The binder covers a mostly helical patch on a luciferase domain-containing protein from Actinomadura, whose sequence here may be a single domain. Two helical stretches present leucines, alanines and serines, with an arginine and a lysine at the margins and a tryptophan-bearing loop nearby. The binder is a nanobody of 116 residues.

Target sequence: MADTAGENGGRLLEQVGSWPDVAVVRADCGLGSALAADGRQVLHLHGGDEAEFRLTRPVLERLGAALAGSGRVRVRPGGEWVAVRLDTDSDMALALSLTSVALKATTGTRAPSPCGALADVPG

Starting binder: QVQLVESGGGLVQPRGSLRLSCAASGFTVNNFIVSWYRQAPGKEREMVSTILPGTDSANYSDSVKGRFTISRDNAKNTVYLHMNSLKPEDTAVYYCNAAVDPDGPWGQGTQVTVSS

In silico complex, binder last:
């Protein structure tokens, strides 16, 4: 199980990186890899066992309770990013769907809010 | 061919019940976030309920919470909206969507009419 967790992050990025009009790039927080569309980073993968998705406030108003109630997604108060550990096949299905949601939700946005890695780093 | 088809609407008395179906073909519905939306005449389309892939975790708008239940039958590749205690204000065309995109594209939907 521990050996496959790091592999799941790579598999997620390999799969979604093949989608049209996106690119795998270095995360703009400085930690790991990201998926970007039109210069907007929507997915961050910092260590291979957890992915973060930028969903924006309007999406979190609609989905946040279901995501938080699942027990599989961390939703921080006031944030626009959610985190999913990539442990199971169900986690991977959720991650694929959240990638699609994030790509649609961030269309036309400009400056990203900090992901969880930046928001938690002191000073 | 990938599509979601809504069905199960109809005319119902107040406090009545209906079950709507969102049948998927060409893909596995349990791999997607699936939402029900509705649009009444002269109003904006609004999200009603959402179910997550791989779990029974669900969300409901305040206007339907406690009265509606979303569920998924993986063997039938279908998501349901179980509507109870129906009110005239629930009258709308109901749509399902696997992309959580309020701008579409949308199918034909299924009409629910609750008599006054």
């Amino acid at each position: 199980m521990a050996d496959t967790a790091g592999e799941n992050g790579g598999r997620l990025l390999e799969q979604v990186g093949s989608w049209p009009d996106v690119a795998v790039v270095r995360a703009d927080c400085g930690l790991g890899s990201a998926l970007a569309a039109d210069g907007r980073q929507v997915l961050h993968l910092h260590g291979g066992d957890e992915a973060e998705f930028r969903l924006t406030r309007p999406v979190l108003e609609r989905l946040g309770a279901a995501l938080a109630g699942s027990g599989r997604v961390r939703v921080r108060p006031g944030g626009e990013w959610v985190a999913v550990r990539l442990d199971t096949d169900s986690d991977m299905a959720l991650a694929l769907s959240l990638t699609s949601v994030a790509l649609k939700a961030t269309t036309g946005t400009r400056a990203p809010s900090p992901c969880g890695a930046l928001a938690d780093v002191p000073g | 061919q990938v599509q979601l088809v809504e069905s199960g609407g109809g005319l119902v008395q107040p406090r009545g019940s209906l079950r709507l179906s969102c049948a998927a073909s060409g893909f596995t519905v349990n791999n997607f976030i699936v939402s029900w939306y509705r649009q009444a005449p002269g109003k904006e389309r609004e999200m009603v309920s959402t179910i997550l892939p791989g779990t029974d975790s669900a969300n409901y708008s305040d206007s339907v919470k406690g009265r509606f239940t979303i569920s998924r039958d993986n063997a039938k590749n279908t998501v349901y909206l179980h509507m109870n205690s129906l009110k005239p204000e629930d009258t709308a065309v109901y749509y399902c969507n696997a992309a959580v995109d309020p701008d579409g594209p949308w199918g034909q939907g299924t009409q629910v009419t609750v008599s006054s």

Numbering runs sequentially along each chain, without an antibody scheme, and "position" always refers to the binder. Every structure here is computed, and every verdict on binding comes from a prediction of the interface, with nothing measured. Each mutant is compared with the parent, the best design up to that point.

At the start, the binder's CDR2 and framework M47 lie along the target stretch from R62 to S70. The binder's P53, I33 in CDR1, and CDR3 meet the stretch from A93 to K104.

The first mutant combines T to I at position 50, L to W at position 52 and S to D at position 57, and predicted affinity falls. In the parent, binder T50 rests on target L63, binder L52 on target A66 and L67, and binder S57 hydrogen-bonds to the target backbone at A66 and S70. The mutant cannot be placed reliably. Tryptophan may be too bulky, and aspartate cannot donate a hydrogen bond as serine does, but the edits cannot be judged separately.

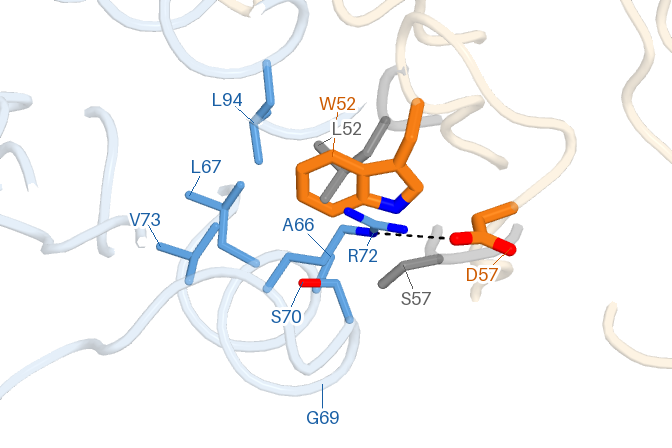
L to W at position 52 and S to D at position 57 near target A66, L67 and S70, with old side chains gray, new ones orange and target residues blue. Throughout, dashed lines are the polar contacts of just the one model drawn; the text counts only contacts that most of the models share.

With A to T at position 58, predicted binding is essentially unchanged. Either side chain only grazes target A66, so the added methyl and hydroxyl appear to have little to engage. The parent stays.

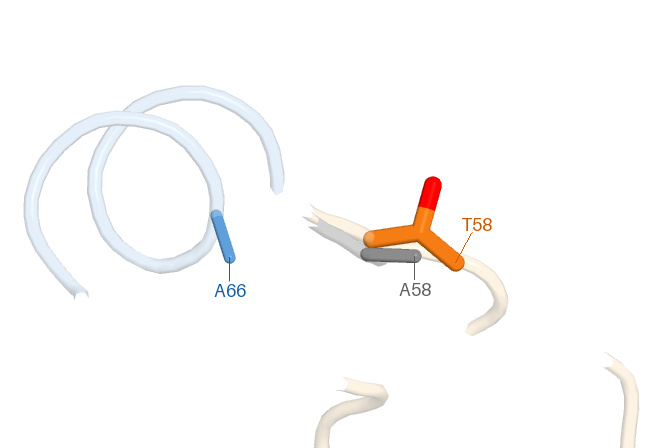
A to T at position 58, beside target A66.

L to S at position 52 makes predicted affinity fall sharply. The leucine covers target A66 and L67, and with serine no dependable binding mode emerges. A small polar side chain probably leaves this nonpolar spot unfilled, and here the loss traces to position 52 alone.

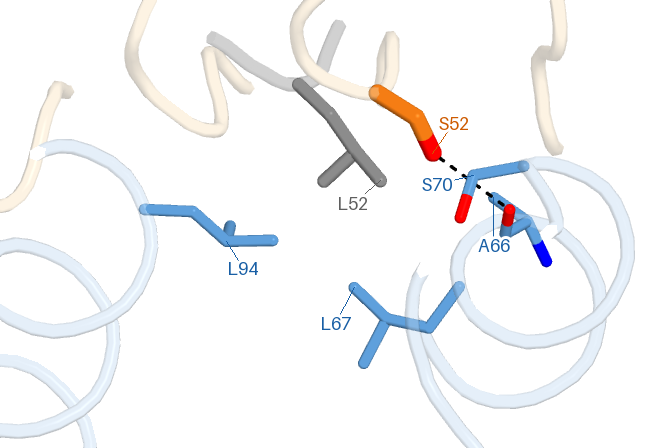
L to S at position 52, with target A66, L67, S70 and L94.

The next mutant carries L to T at position 52, S to D at position 57 and V to I at position 100. Predicted binding is greatly reduced, and the model settles on no clear arrangement. The edits disturb both CDR2 contacts around target A66, as well as the valine lying on target L63 and V101. Shortening the leucine could be enough, as the serine mutant suggests, though the other edits may contribute.

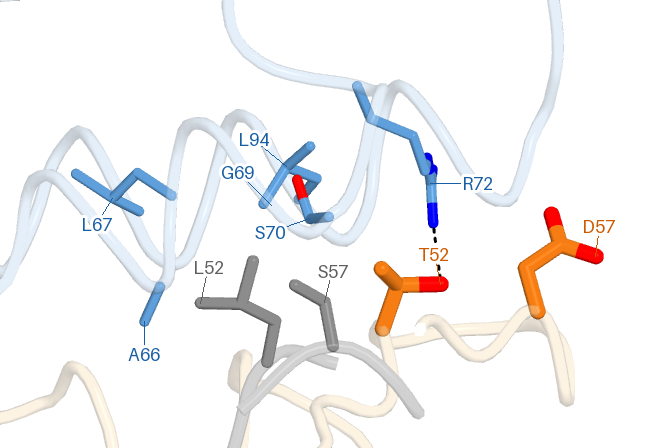
L to T at position 52 and S to D at position 57, near target A66, L67 and S70.

For D to M at position 101, predicted affinity rises sharply. The aspartate lies against target K104, whereas the methionine makes a backbone hydrogen bond to target S100. Binder A99 gains a backbone bond to target S97 and binder P102 meets target L103, while binder P53 leaves target A93 and binder V100 leaves target L63. Backbone bonds need no particular side chain, so the likely explanation is that an uncharged residue lets CDR3 settle more closely along the helix. This mutant becomes the parent.

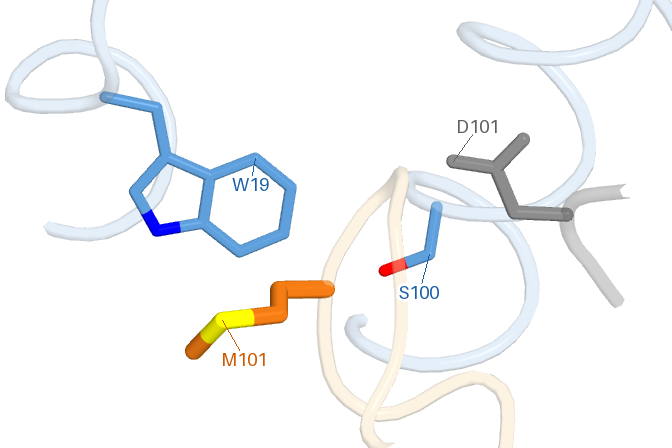
D to M at position 101 with target W19 and S100, the old binder overlaid on the new pose.

F to L at position 32, I to Y at position 33 and N to Y at position 59 together leave predicted binding much reduced. In the parent, F32 only brushes the target, I33 sits on target L98 and bonds through its backbone to target S97, and N59 hydrogen-bonds to the backbone of target R62. The mutant has no trustworthy pose. The tyrosines may crowd these close contacts, but none of the edits is isolated.

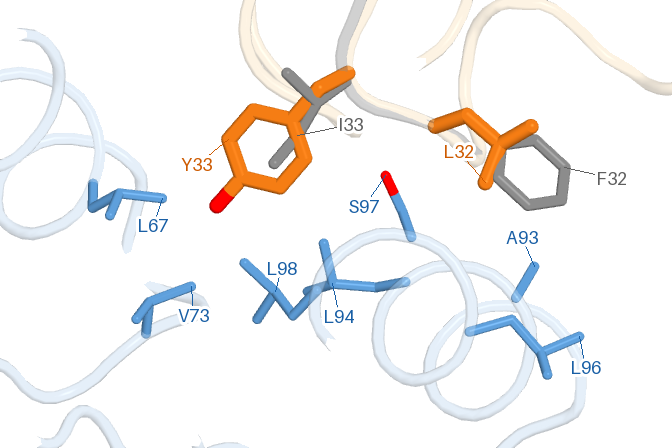
I to Y at position 33 and F to L at position 32, overlaid on the earlier design's pose near target L94, S97 and L98.

A to P at position 99 brings a steep fall in predicted affinity. The alanine touches target S97 and shares a backbone hydrogen bond with it, while the proline mutant cannot be positioned with confidence. Proline lacks a backbone NH and restricts the chain, either of which could unsettle CDR3 as it sits in this parent.

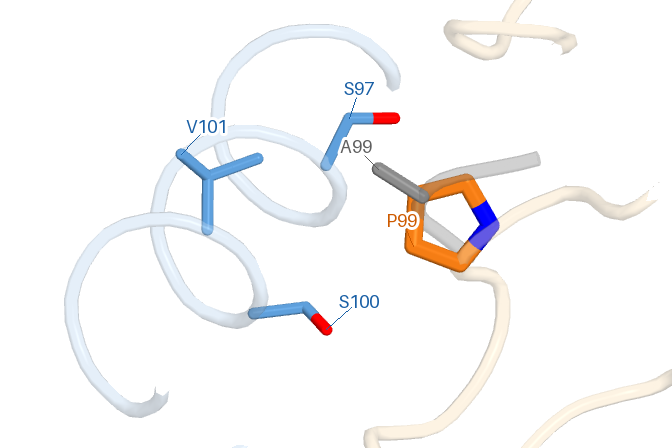
A to P at position 99, with target S97, S100 and V101.

When the edit is T to Y at position 50, predicted binding is heavily reduced. The compact threonine fits against target L63, and the tyrosine mutant yields no convincing complex. There is probably too little room for an aromatic ring here.

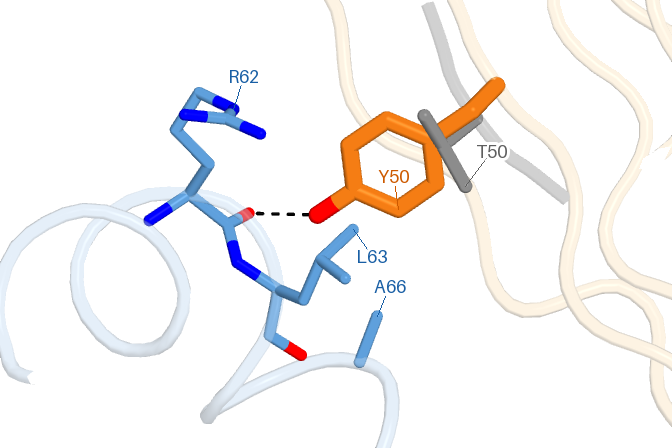
T to Y at position 50, with target R62, L63 and A66.

A to T at position 58 returns, now alongside M101, and predicted affinity rises. The residue still only skims target A66, but the neighboring binder N59 now packs against that alanine. A small shift in CDR2 might be responsible, although the contacts say little about why the same edit was neutral before. T58 is carried forward.

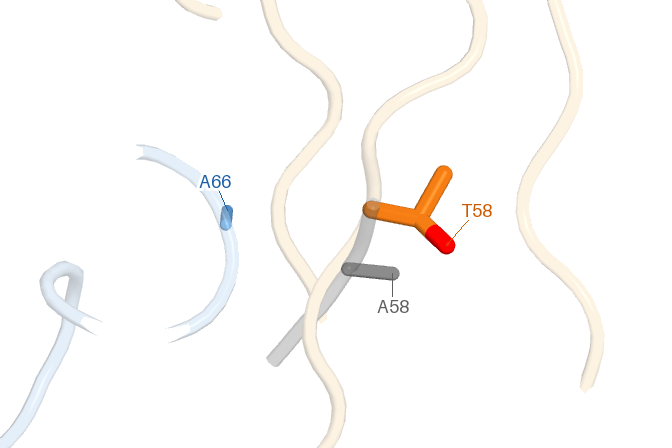
A to T at position 58, next to target A66.

Another mutant pairs A to M at position 99 and M to L at position 101 with D to N at position 103, and predicted affinity falls a long way. Binder M99 keeps the backbone bond to target S97 and spreads over target S100, V101 and K104, while binder L101 reaches target W19. However, both positions lose their backbone bonds to target S100, and neutral N103 gives up the aspartate's salt bridge to target K104. The new packing apparently does not make up for these polar contacts, though the blame cannot be divided.

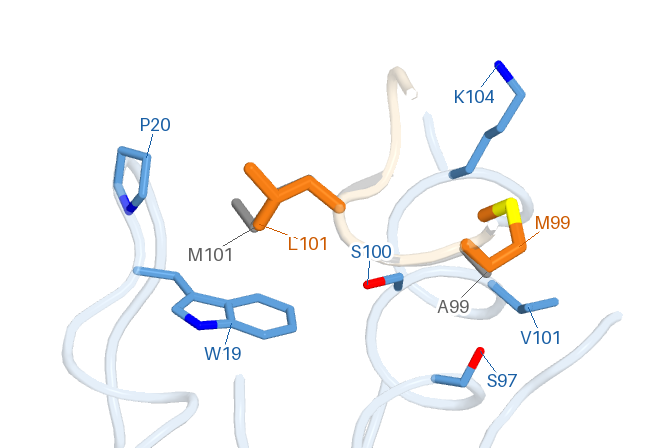
A to M at position 99 and M to L at position 101, with target W19, S97, S100, V101 and K104.

With V to I at position 34, A to P at position 99 and G to W at position 104, predicted binding is improved. Position 34 stays clear of the target. Binder P99 gives up the backbone bond to target S97, keeps one to S100 and packs on S97 and V101. Where glycine made no lasting contact, binder W104 hydrogen-bonds to target S100 and covers S100, V101 and K104.

Binder M101 now rests on target S100, although it and binder V100 lose their backbone bonds to that serine, and binder P102 leaves target L103. Since proline alone was harmful in an earlier parent, its effect seems to depend on its surroundings. The tryptophan's broad contact is a plausible source of the gain, but is not tested alone. All three edits pass into the new parent.

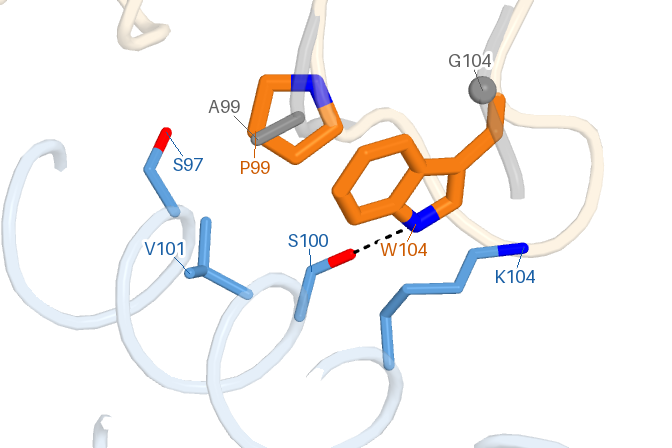
A to P at position 99 and G to W at position 104, with target S97, S100, V101 and K104.

After I to V at position 33, predicted affinity falls. The valine retains the backbone bond and packing at target S97 but no longer reaches target L94 or L98. Being one carbon shorter, it seems to leave this hydrophobic site underfilled.

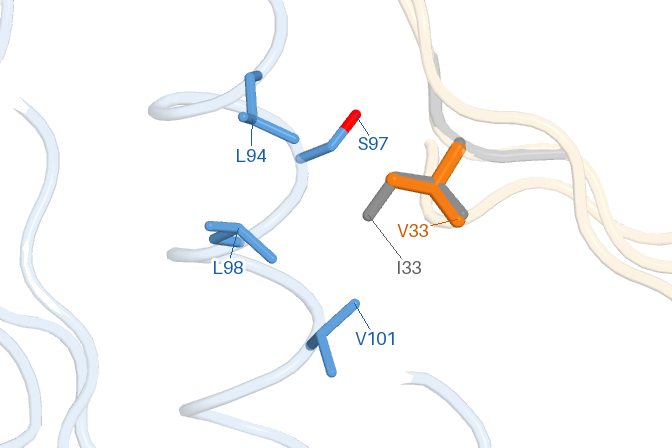
I to V at position 33, with target L94, S97, L98 and V101.

S to Q at position 35 leaves predicted binding markedly reduced. Both residues make only glancing contact with target L63, and the visible loss is elsewhere, as binder M101 comes off target S100. The longer side chain may disturb the support for CDR3, but the contacts do not account for so large a drop.

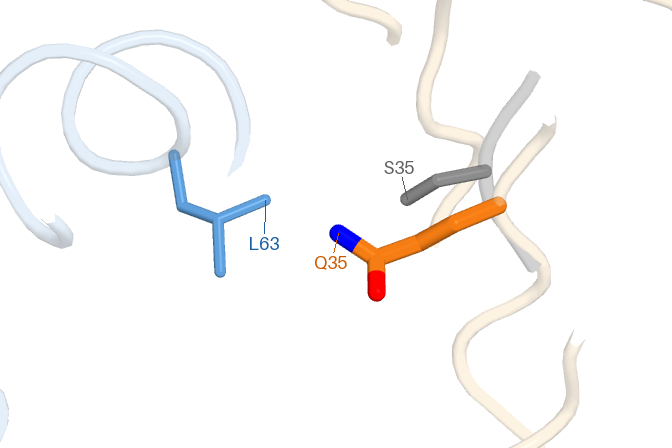
S to Q at position 35, beside target L63.

For N to Y at position 31, F to T at position 32 and L to R at position 52, predicted affinity falls steeply. The parent's N31 and F32 only skirt the target near S97, while its L52 is seated on target A66 and L67. The mutant's placement is uncertain. Putting a charge on that nonpolar spot is the likeliest cause, although the CDR1 edits may also matter.

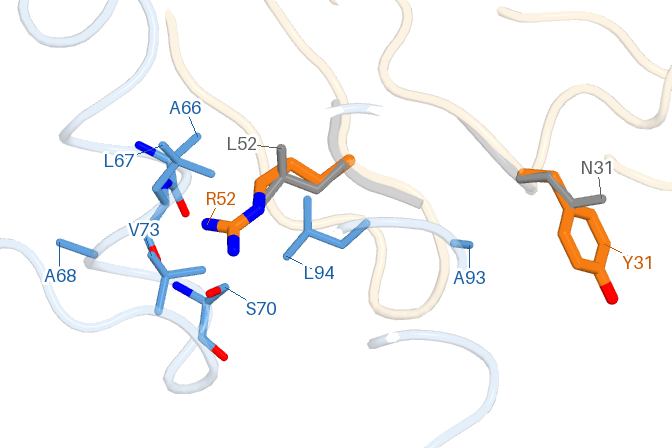
N to Y at position 31 and L to R at position 52, overlaid on the earlier design's pose near target A66, L67, A93 and L94.

I to L at position 33 gives reduced predicted binding. Like valine, leucine holds on to target S97 but misses target L94 and L98. It matches isoleucine in size and branches at a different carbon, which suggests that shape matters here as well as length.

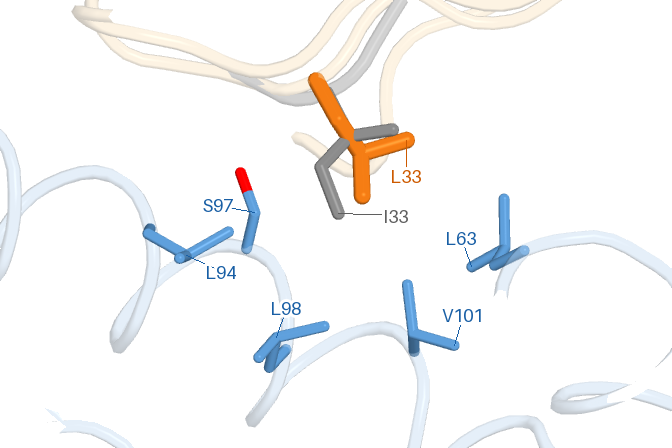
I to L at position 33, with target L94, S97 and L98.

With P to N at position 53, predicted affinity falls substantially. The proline lies on target A93 and L94, but asparagine keeps only L94, and binder S57 loses its hydrogen bond to the backbone of target S70. The ring probably both supplies nonpolar contact and holds CDR2 in shape.

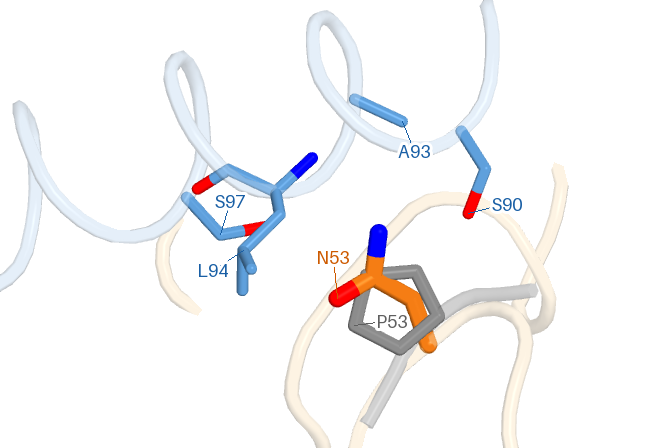
P to N at position 53, with target S90, A93, L94 and S97.

M to D at position 101 restores the starting residue, and predicted binding is strongly reduced. The methionine packs on target W19 and S100, while aspartate manages only a backbone bond to S100. Binder W104 also loses its hydrogen bond to target S100 and its packing on V101 and K104. As in the forward edit, this position appears to influence how the rest of CDR3 sits.

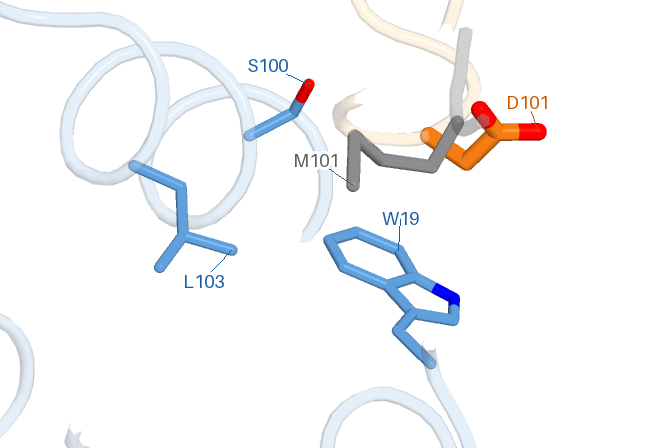
M to D at position 101, with target W19, S100 and L103.

The best design overall is the parent that carries I34, T58, P99, M101 and W104. Its predicted binding is far better than that of the starting binder, and its interface is modelled with confidence.

Final binder: QVQLVESGGGLVQPRGSLRLSCAASGFTVNNFIISWYRQAPGKEREMVSTILPGTDSTNYSDSVKGRFTISRDNAKNTVYLHMNSLKPEDTAVYYCNAPVMPDWPWGQGTQVTVSS

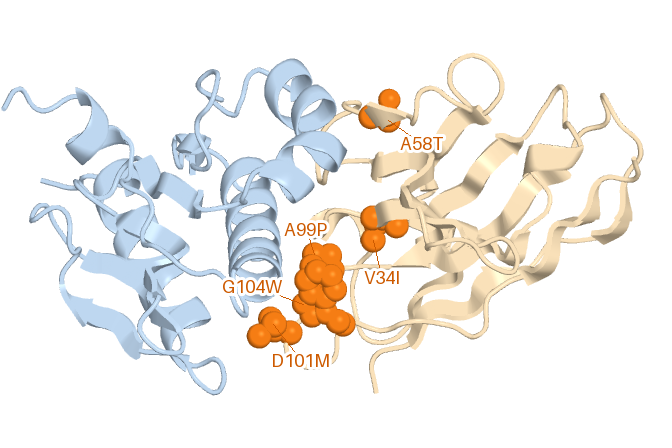
The whole final complex, with the target pale blue, the binder pale orange and side chains that differ from the start as orange spheres.

The predictions favor closely fitted nonpolar side chains over this target's leucines and alanines. Position 33 does best with isoleucine against target L94 and L98, position 52 with leucine on target A66 and L67, and position 53 with proline on target A93 and L94. A compact threonine suits position 50 beside target L63. Binder S57 and N59 supply hydrogen bonds to the target backbone and are worth keeping, though neither is edited alone.

In CDR3, the clearest preference is methionine over aspartate at position 101, near target W19 and S100. Tryptophan at position 104, over target S100, V101 and K104, is favored as a set with P99 and I34, and T58 helps only in the later background. The predictions argue against a small polar residue at position 52, an aromatic ring at position 50, valine or leucine at position 33, glutamine at position 35, asparagine at position 53, aspartate at position 101, and proline at position 99 without its accompanying edits.